# Reading a minibinder's interface with PrsA 2, edit by edit

Our target was the PpiC domain of foldase protein PrsA 2 from Listeria monocytogenes serovar 1/2a.

Target sequence: QPDITVSHILVADENKAKEVEQKLKDGEKFADLAKEYSTDTATKDNGGQLAPFGPGKMDPAFEKAAYALKNKGDISAPVKTQYGYHIIQMDK

Starting minibinder sequence: SLEKRLGNMSEEEKKEFIKNYKKVLEVIKKSKNSEEAIKRVLKKIKDPKILKRLFNLIKGGPMSKDLSLEEVAKSVIEQVKREIKKEQ

Predicted complex (target, then binder):
């Protein structure tokens, strides 16, 4: 599997993830929501963007959801990890 | 940037982050290759919990539980190298 580049928004609980998901459906920008909602301080101020990564580097559930996104701009359903809930956007 | 990440931290978190980030910078400058750099980081940041927190603060995203400490150190070094290039 090649390296991929995705952005994410990390929130503490499922209700907050559903709130972010709804706001995305309502047309709010992913980058704005990352800055407002994400608890991942490394990425929240850069649109939620992660450095490129390949297989085996990230939580398996996160990685599976990220690699399942097909087109630039595709957004995952909430993904639970030990860190909370993630909403993932395909960047490339 | 580093300044934005620091702005969201407690004073204790800032002190730990700055101290350990500086250790990684020193290692990068003094090491001739990646394997030497990894060994030096593991010597200088002996506590695995500190190294993993540094990883999370620098890389972001949900780190795999299955990464070895060598892999965590390598990822931290690579990310700091990318950040140095952006600052130039």

The structures here were computed rather than measured, so please take every binding outcome as a prediction.

## Met63Asn

Here's my read on Met63Asn: a large predicted loss in affinity. The binder's Met63 sat in a loop and only grazed target Lys57, Met58, Asp59, Gln82 and Tyr83, yet the mutant could not be placed reliably on the target. Such light contacts hardly explained the loss; perhaps methionine supported the loop's shape. The starting sequence remained the working design.

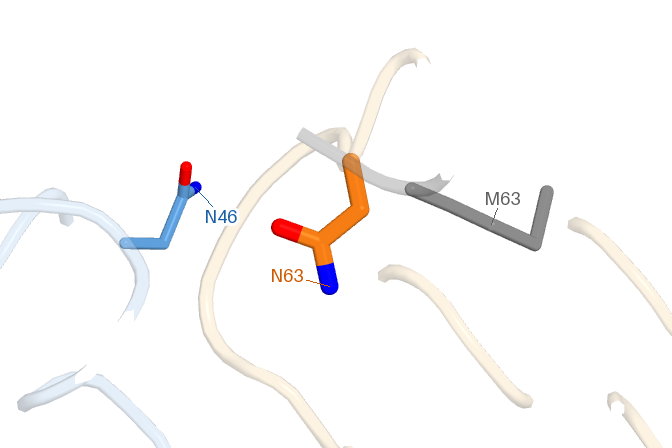
Met63Asn, with the old binder laid onto the new pose: old side chain gray, new one orange, and target Asn46 blue. Here and below, any dashes link polar atoms that lie close in one sampled model; some don't hold up in repeat predictions, and the text doesn't count them.

## Leu6Ile + Lys85Leu

With Leu6Ile + Lys85Leu, recognition of the target was predicted to deteriorate slightly. These binder positions, in helices 1 and 5, had no lasting contact with the target before or after. Elsewhere, binder Glu71 gained a salt bridge to target Lys57, while binder Lys4 approached target Lys35, a possible repulsion. I couldn't blame either edit alone, and neither was kept.

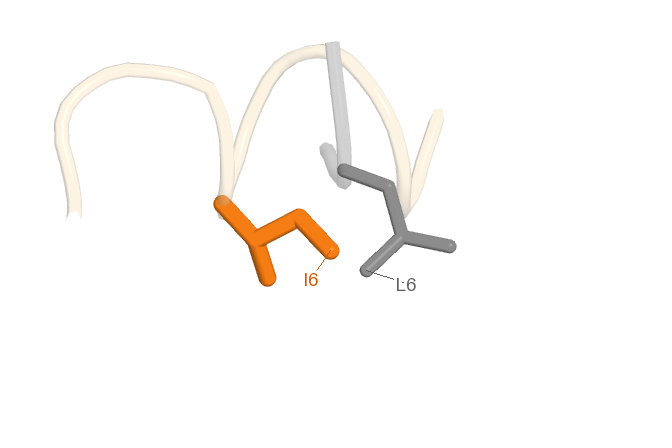
Leu6Ile, with no target residue near enough to draw.

## Asn8Gly

Asn8Gly: a worse binder, by prediction. This helix 1 position brushed target Thr41 and Asp45 with either residue. Other contacts rearranged, and binder Gly61 lost its backbone hydrogen bond to target Asp40. Glycine tends to loosen helices, which may have shifted the fit. Asn8 stayed.

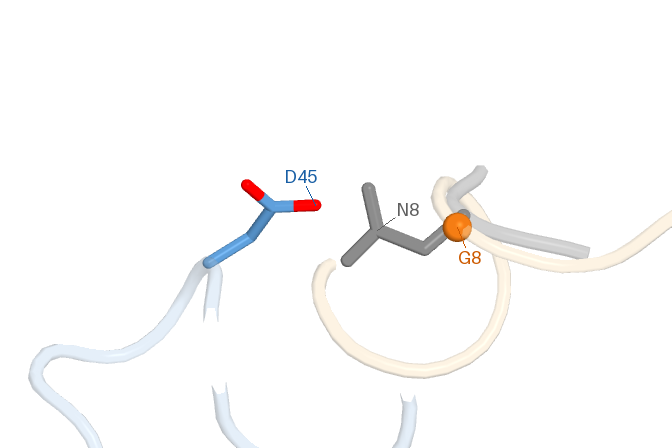
Asn8Gly and target Asp45, with the old binder overlaid on the new pose.

## Leu57Ala

Following Leu57Ala, the modelled complex was about equally stable. The binder's Leu57, in helix 4, skimmed target Thr41 and Ala42, while alanine skimmed only Ala42. Leucine's bulk apparently contributed little here, and the working design stood.

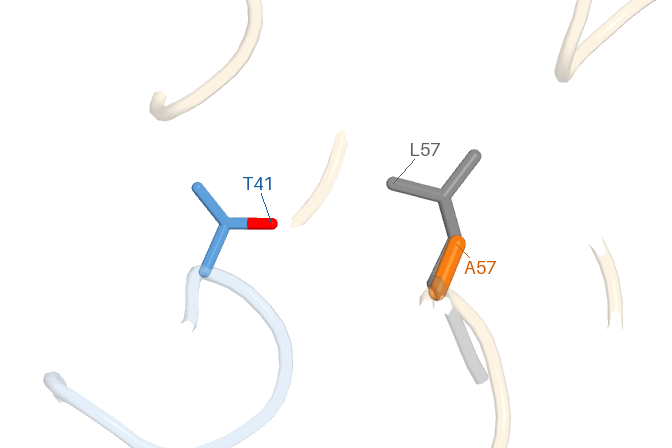
Leu57Ala beside target Thr41.

## Leu67Glu

Modelling Leu67Glu suggested far poorer binding. The binder's loop residue Leu67 had rested against target Lys57, and with glutamate no convincing pose emerged. You might have expected a salt bridge, but lysine also has a long hydrocarbon stem, which leucine may have suited better. The edit was dropped.

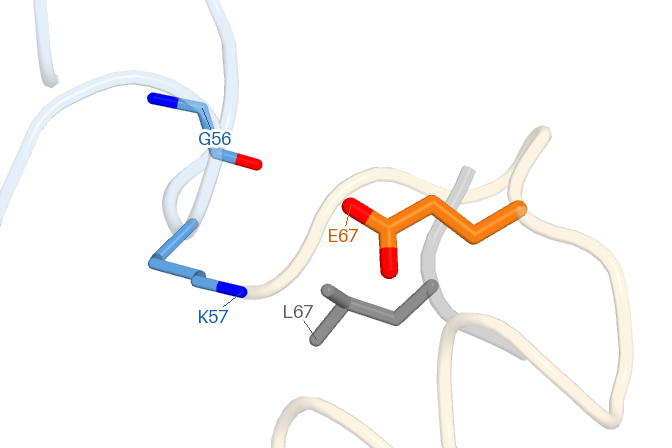
Leu67Glu with target Gly56 and Lys57.

## Leu57Met

My read on Leu57Met was probably no real difference in predicted affinity. Like alanine, methionine made only glancing contact with target Ala42. Neither a smaller nor a more flexible nonpolar side chain mattered much, so the working design kept leucine.

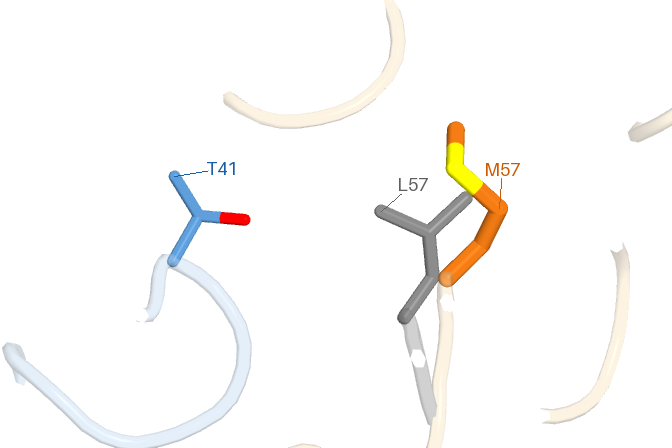
Leu57Met beside target Thr41.

## Lys4Glu + Leu67Lys

With Lys4Glu + Leu67Lys, recognition was expected to deteriorate sharply. Binder Lys4, in helix 1, had lain against target Asp45, and binder Leu67 against target Lys57. The mutant had no dependable pose. Each edit could have brought like charges together, but their effects couldn't be separated. Both were discarded.

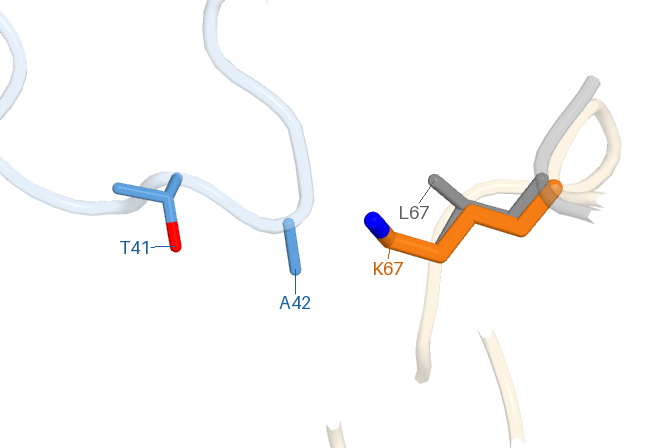
Leu67Lys with target Thr41 and Ala42, the old binder overlaid on the new pose.

## Gly61Arg + Ser64His

Gly61Arg + Ser64His: a far worse predicted binder. In the binder's loop, the Gly61 backbone had hydrogen-bonded to target Asp40, while Ser64 paired backbones with target Lys57 and touched target Met58. The mutant's placement became uncertain. Either larger side chain might have crowded this loop, and the pair was set aside.

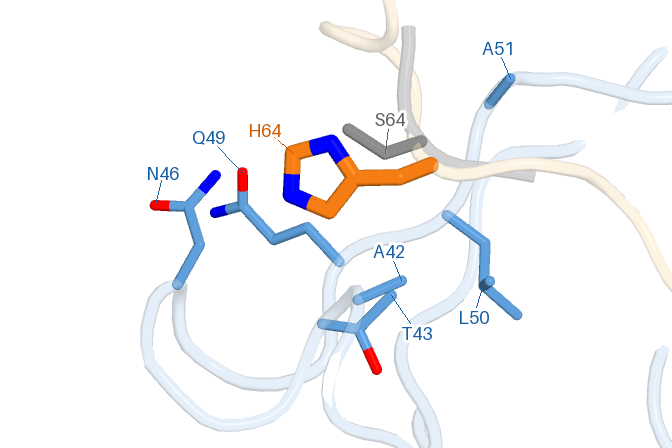
Ser64His with target Ala42, Thr43, Asn46, Gln49, Leu50 and Ala51, the old binder overlaid on the new pose.

## Lys59Tyr + Ser64Asn

Following Lys59Tyr + Ser64Asn, the complex was predicted to be far more stable. Binder Lys59, in helix 4, had only skirted the target. Tyrosine settled against target Ala51, Lys57 and Met58, with a hydrogen bond between its backbone and Ala51's. A broad ring plausibly covered that patch better than lysine.

In the binder's loop, Asn64 preserved serine's contacts, added a hydrogen bond to the backbone of target Gly56, and leaned on target Lys57. This mutant alone couldn't divide the credit. Both edits entered the working design.

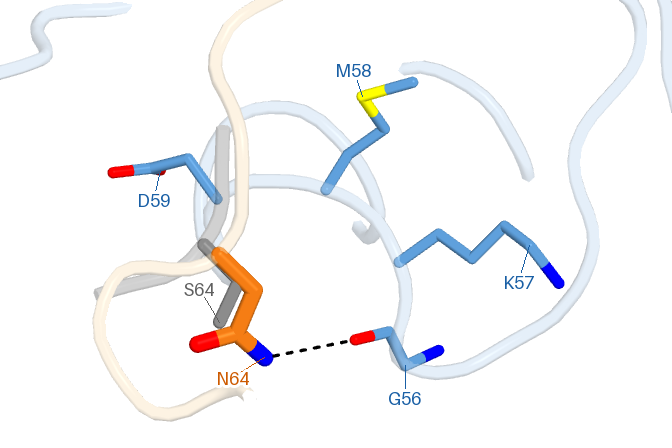
Ser64Asn with target Gly56, Lys57, Met58 and Asp59.

## Arg82Glu

Modelling Arg82Glu suggested essentially unchanged binding. Binder Arg82, in helix 5, had donated a hydrogen bond to the backbone of target Pro52, whereas glutamate found no regular partner. That bond therefore seemed dispensable, though the working design retained arginine.

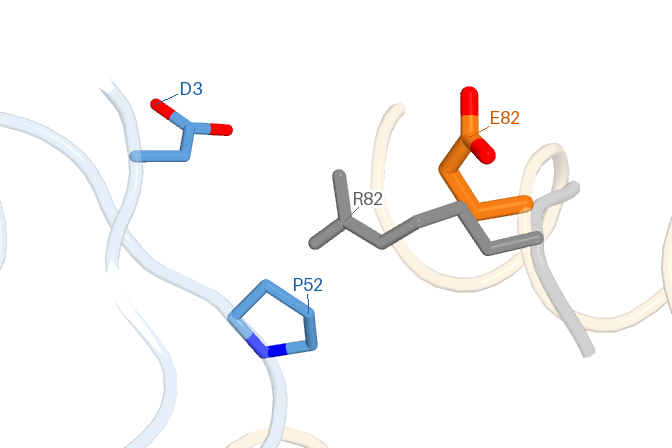
Arg82Glu with target Asp3 and Pro52.

## Tyr59Met

I read Tyr59Met as a loss in predicted affinity. Methionine kept the backbone bond to target Ala51 and still lay against Ala51 and Met58, but no longer against target Lys57. That lysine also lost its contact with binder Ser75 and its salt bridge to binder Glu78, pairing with binder Glu71 instead. The ring may have helped position it, and tyrosine stayed.

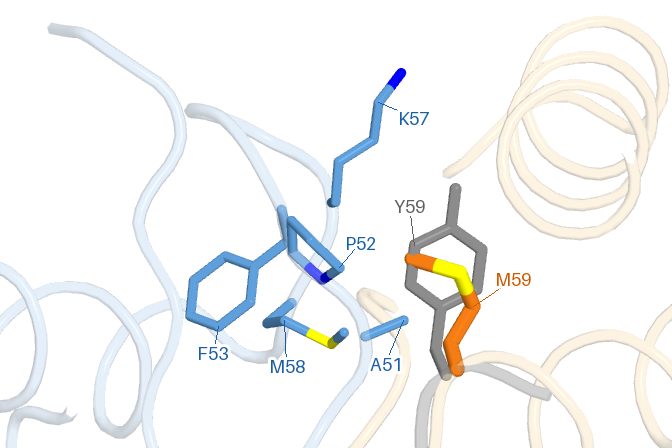
Tyr59Met with target Ala51, Pro52, Phe53, Lys57 and Met58.

## Asn56Lys

With Asn56Lys, recognition of the target was predicted to improve. Binder Asn56, in helix 4, had scarcely reached target Ala42 and Tyr83. Lysine formed a hydrogen bond to Tyr83, presumably because its longer side chain could span the gap. Lys56 joined the working design.

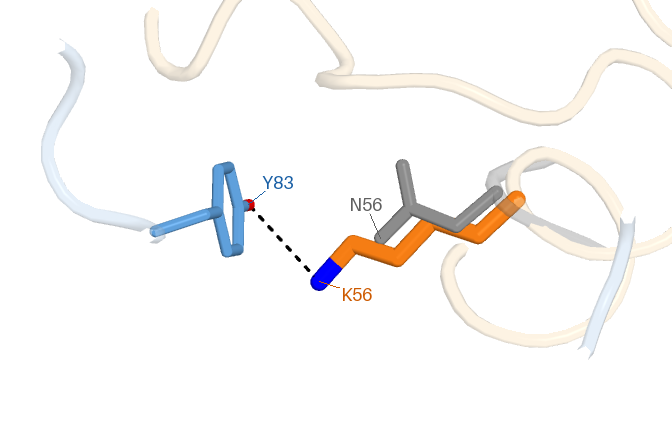
Asn56Lys beside target Tyr83.

## Glu12Lys

Glu12Lys: no real change in computed binding. Neither residue at this helix 2 position engaged the target consistently. Notice, though, that the bond from binder Lys56 to target Tyr83 disappeared without evident cost, so it may not fully explain Lys56's benefit. Glu12Lys was not carried forward.

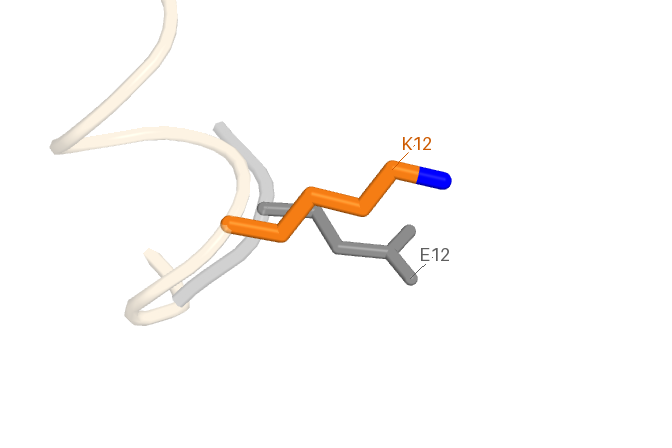
Glu12Lys, with no target residue near enough to draw.

## Met63Leu + Leu67Lys

Following Met63Leu + Leu67Lys, the modelled complex was far less stable. In the binder's loop, Leu63 touched the target lightly, much as methionine had. Binder Lys67 lay against target Gly56 and Lys57 and hydrogen-bonded to the Gly56 backbone. Neighbouring positive charges may have outweighed that new bond, or losing methionine may have disturbed the loop. Neither edit was isolated, and neither was kept.

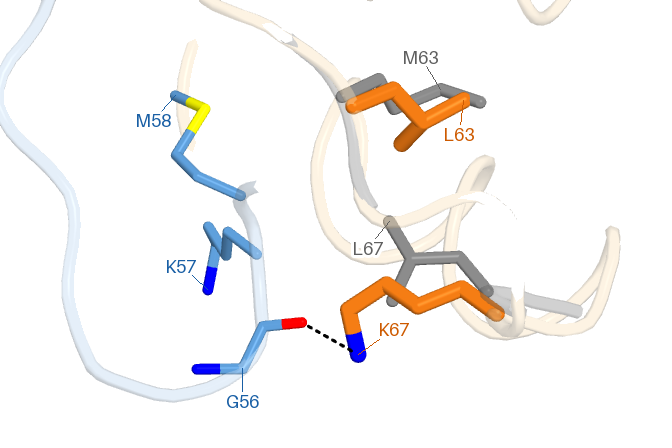
Met63Leu + Leu67Lys with target Gly56, Lys57 and Met58.

## Tyr59Phe

Modelling Tyr59Phe suggested slightly poorer binding. Phenylalanine preserved the contacts with target Ala51 and Met58. As with methionine, however, target Lys57 lost both its contact with this position and its salt bridge to binder Glu78. I inferred that the ring did useful work and the hydroxyl added a little. Tyrosine remained.

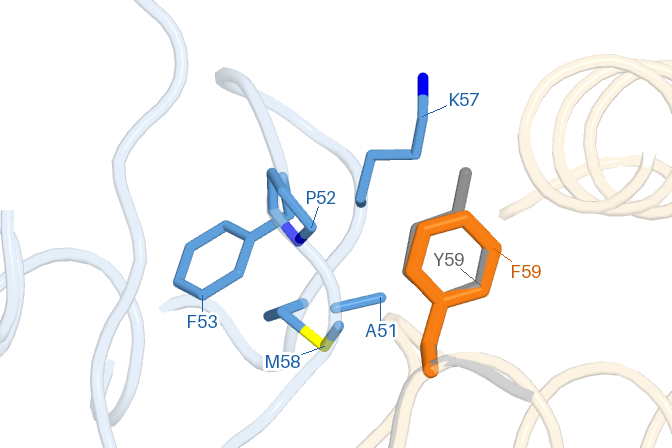
Tyr59Phe with target Ala51, Pro52, Phe53, Lys57 and Met58.

## Pro62Tyr

My read on Pro62Tyr was a large loss in predicted affinity. The binder's loop residue Pro62 had nestled among target Asp59, Phe62, Tyr83 and His86, its backbone hydrogen-bonded to that of Asp59. Tyrosine left no trustworthy pose. This largely aromatic pocket seemed to prefer a compact, rigid residue, and proline stayed.

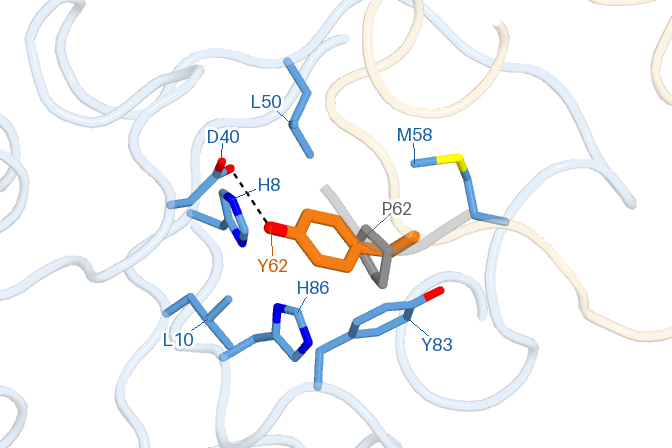
Pro62Tyr with target His8, Leu10, Asp40, Leu50, Met58, Tyr83 and His86.

## Asn8Thr + Pro62Met

With Asn8Thr + Pro62Met, predicted recognition deteriorated greatly. Binder Thr8 kept the hydrogen bond that asparagine now made to the backbone of target Thr41, but lost the one to target Asp45. Binder Met62 occupied the pocket and reached further, to target His8, Leu50 and Met58.

Meanwhile, binder Tyr59 lost its backbone bond to target Ala51. The extra reach may have come at the price of the loop's shape, although Thr8 could share the blame. Both edits were dropped.

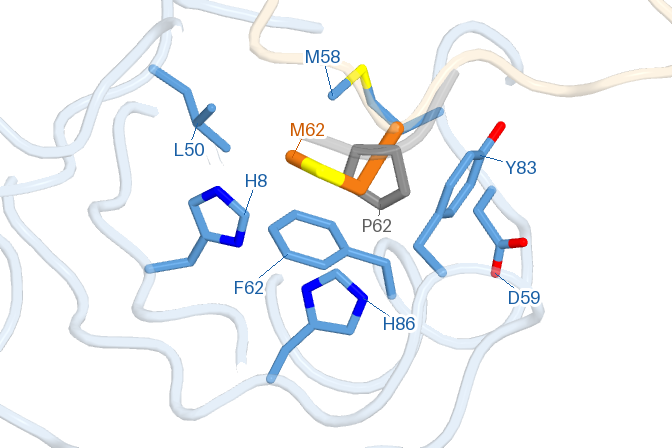
Pro62Met with target His8, Leu50, Met58, Asp59, Phe62, Tyr83 and His86.

## Leu57Arg

Leu57Arg: a slightly better binder, by prediction. Leucine had brushed target Ala42, and arginine merely brushed Thr41 as well, so direct contacts didn't explain the gain. Since alanine and methionine had made little difference, one possibility was attraction to the target's acidic loop, which carries Asp40 and Asp45. Arg57 entered the working design.

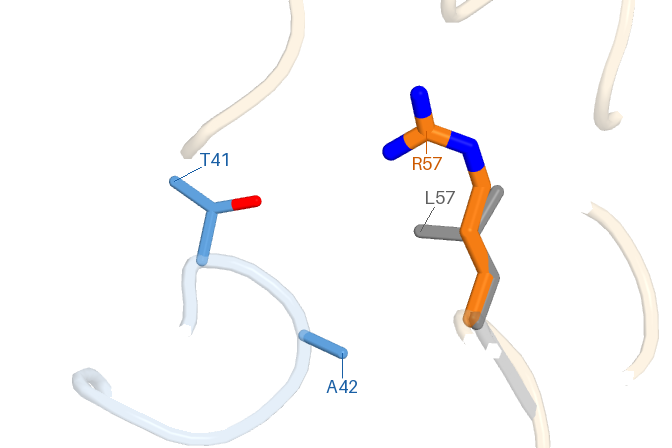
Leu57Arg with target Thr41 and Ala42.

## Asn64Ser

Following Asn64Ser, the complex was predicted to be about equally stable. Serine gave up the bond to target Gly56, but retained the backbone pairing with target Lys57 and the contact with Met58. Binder Arg57 also engaged target Thr41 and Ala42 more closely, perhaps compensating. This reversal pointed to Lys59Tyr as the main source of the earlier paired gain. Asn64 stayed.

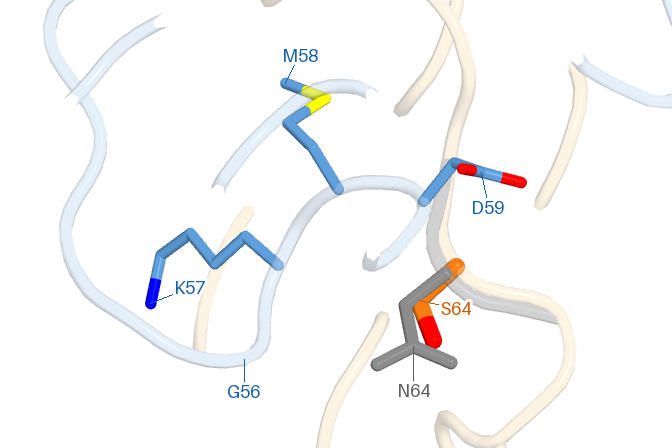
Asn64Ser with target Gly56, Lys57, Met58 and Asp59.

## Asn56Lys + Leu57Arg + Lys59Tyr + Ser64Asn

The best design overall carried these four edits. Its interface was modelled with confidence, and its predicted binding was far better than the starting design's.

Final sequence: SLEKRLGNMSEEEKKEFIKNYKKVLEVIKKSKNSEEAIKRVLKKIKDPKILKRLFKRIYGGPMNKDLSLEEVAKSVIEQVKREIKKEQ

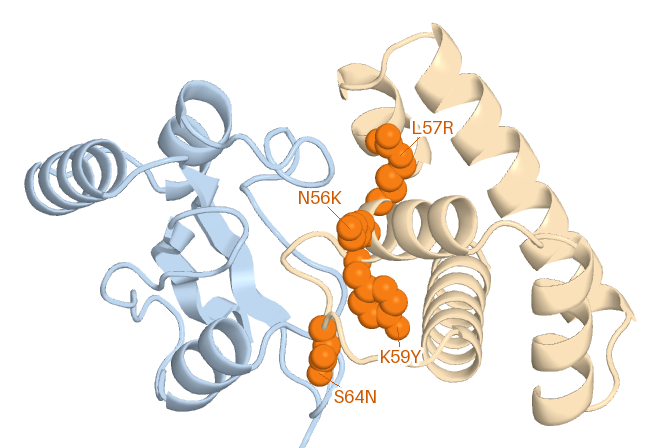
The whole final complex, target pale blue and binder pale orange, with Asn56Lys, Leu57Arg, Lys59Tyr and Ser64Asn as orange spheres.

So what did this target want? The predictions favored a closely fitted binder loop, with Gly61 bonded to target Asp40, compact Pro62 in the aromatic pocket, and methionine at 63 despite its light contacts. At binder position 64, either serine or asparagine supported the backbone pairing with target Lys57.

They also favored surrounding that target lysine with binder Tyr59, nonpolar Leu67 and acidic Glu78, with the tyrosine covering target Ala51 and Met58 too. Long, positive side chains were preferred at binder position 56 and, slightly, at 57. Asparagine suited binder position 8, where it hydrogen-bonded to target Thr41 and Asp45.

As for what to avoid in the binder, the predictions argued against glycine at 8, losing the ring at 59, a bulky replacement for Pro62, asparagine at 63 and glutamate at 67. Lysine at 67, glutamate at 4, leucine at 63 and large side chains at 61 and 64 also looked risky, although that evidence came only from paired edits.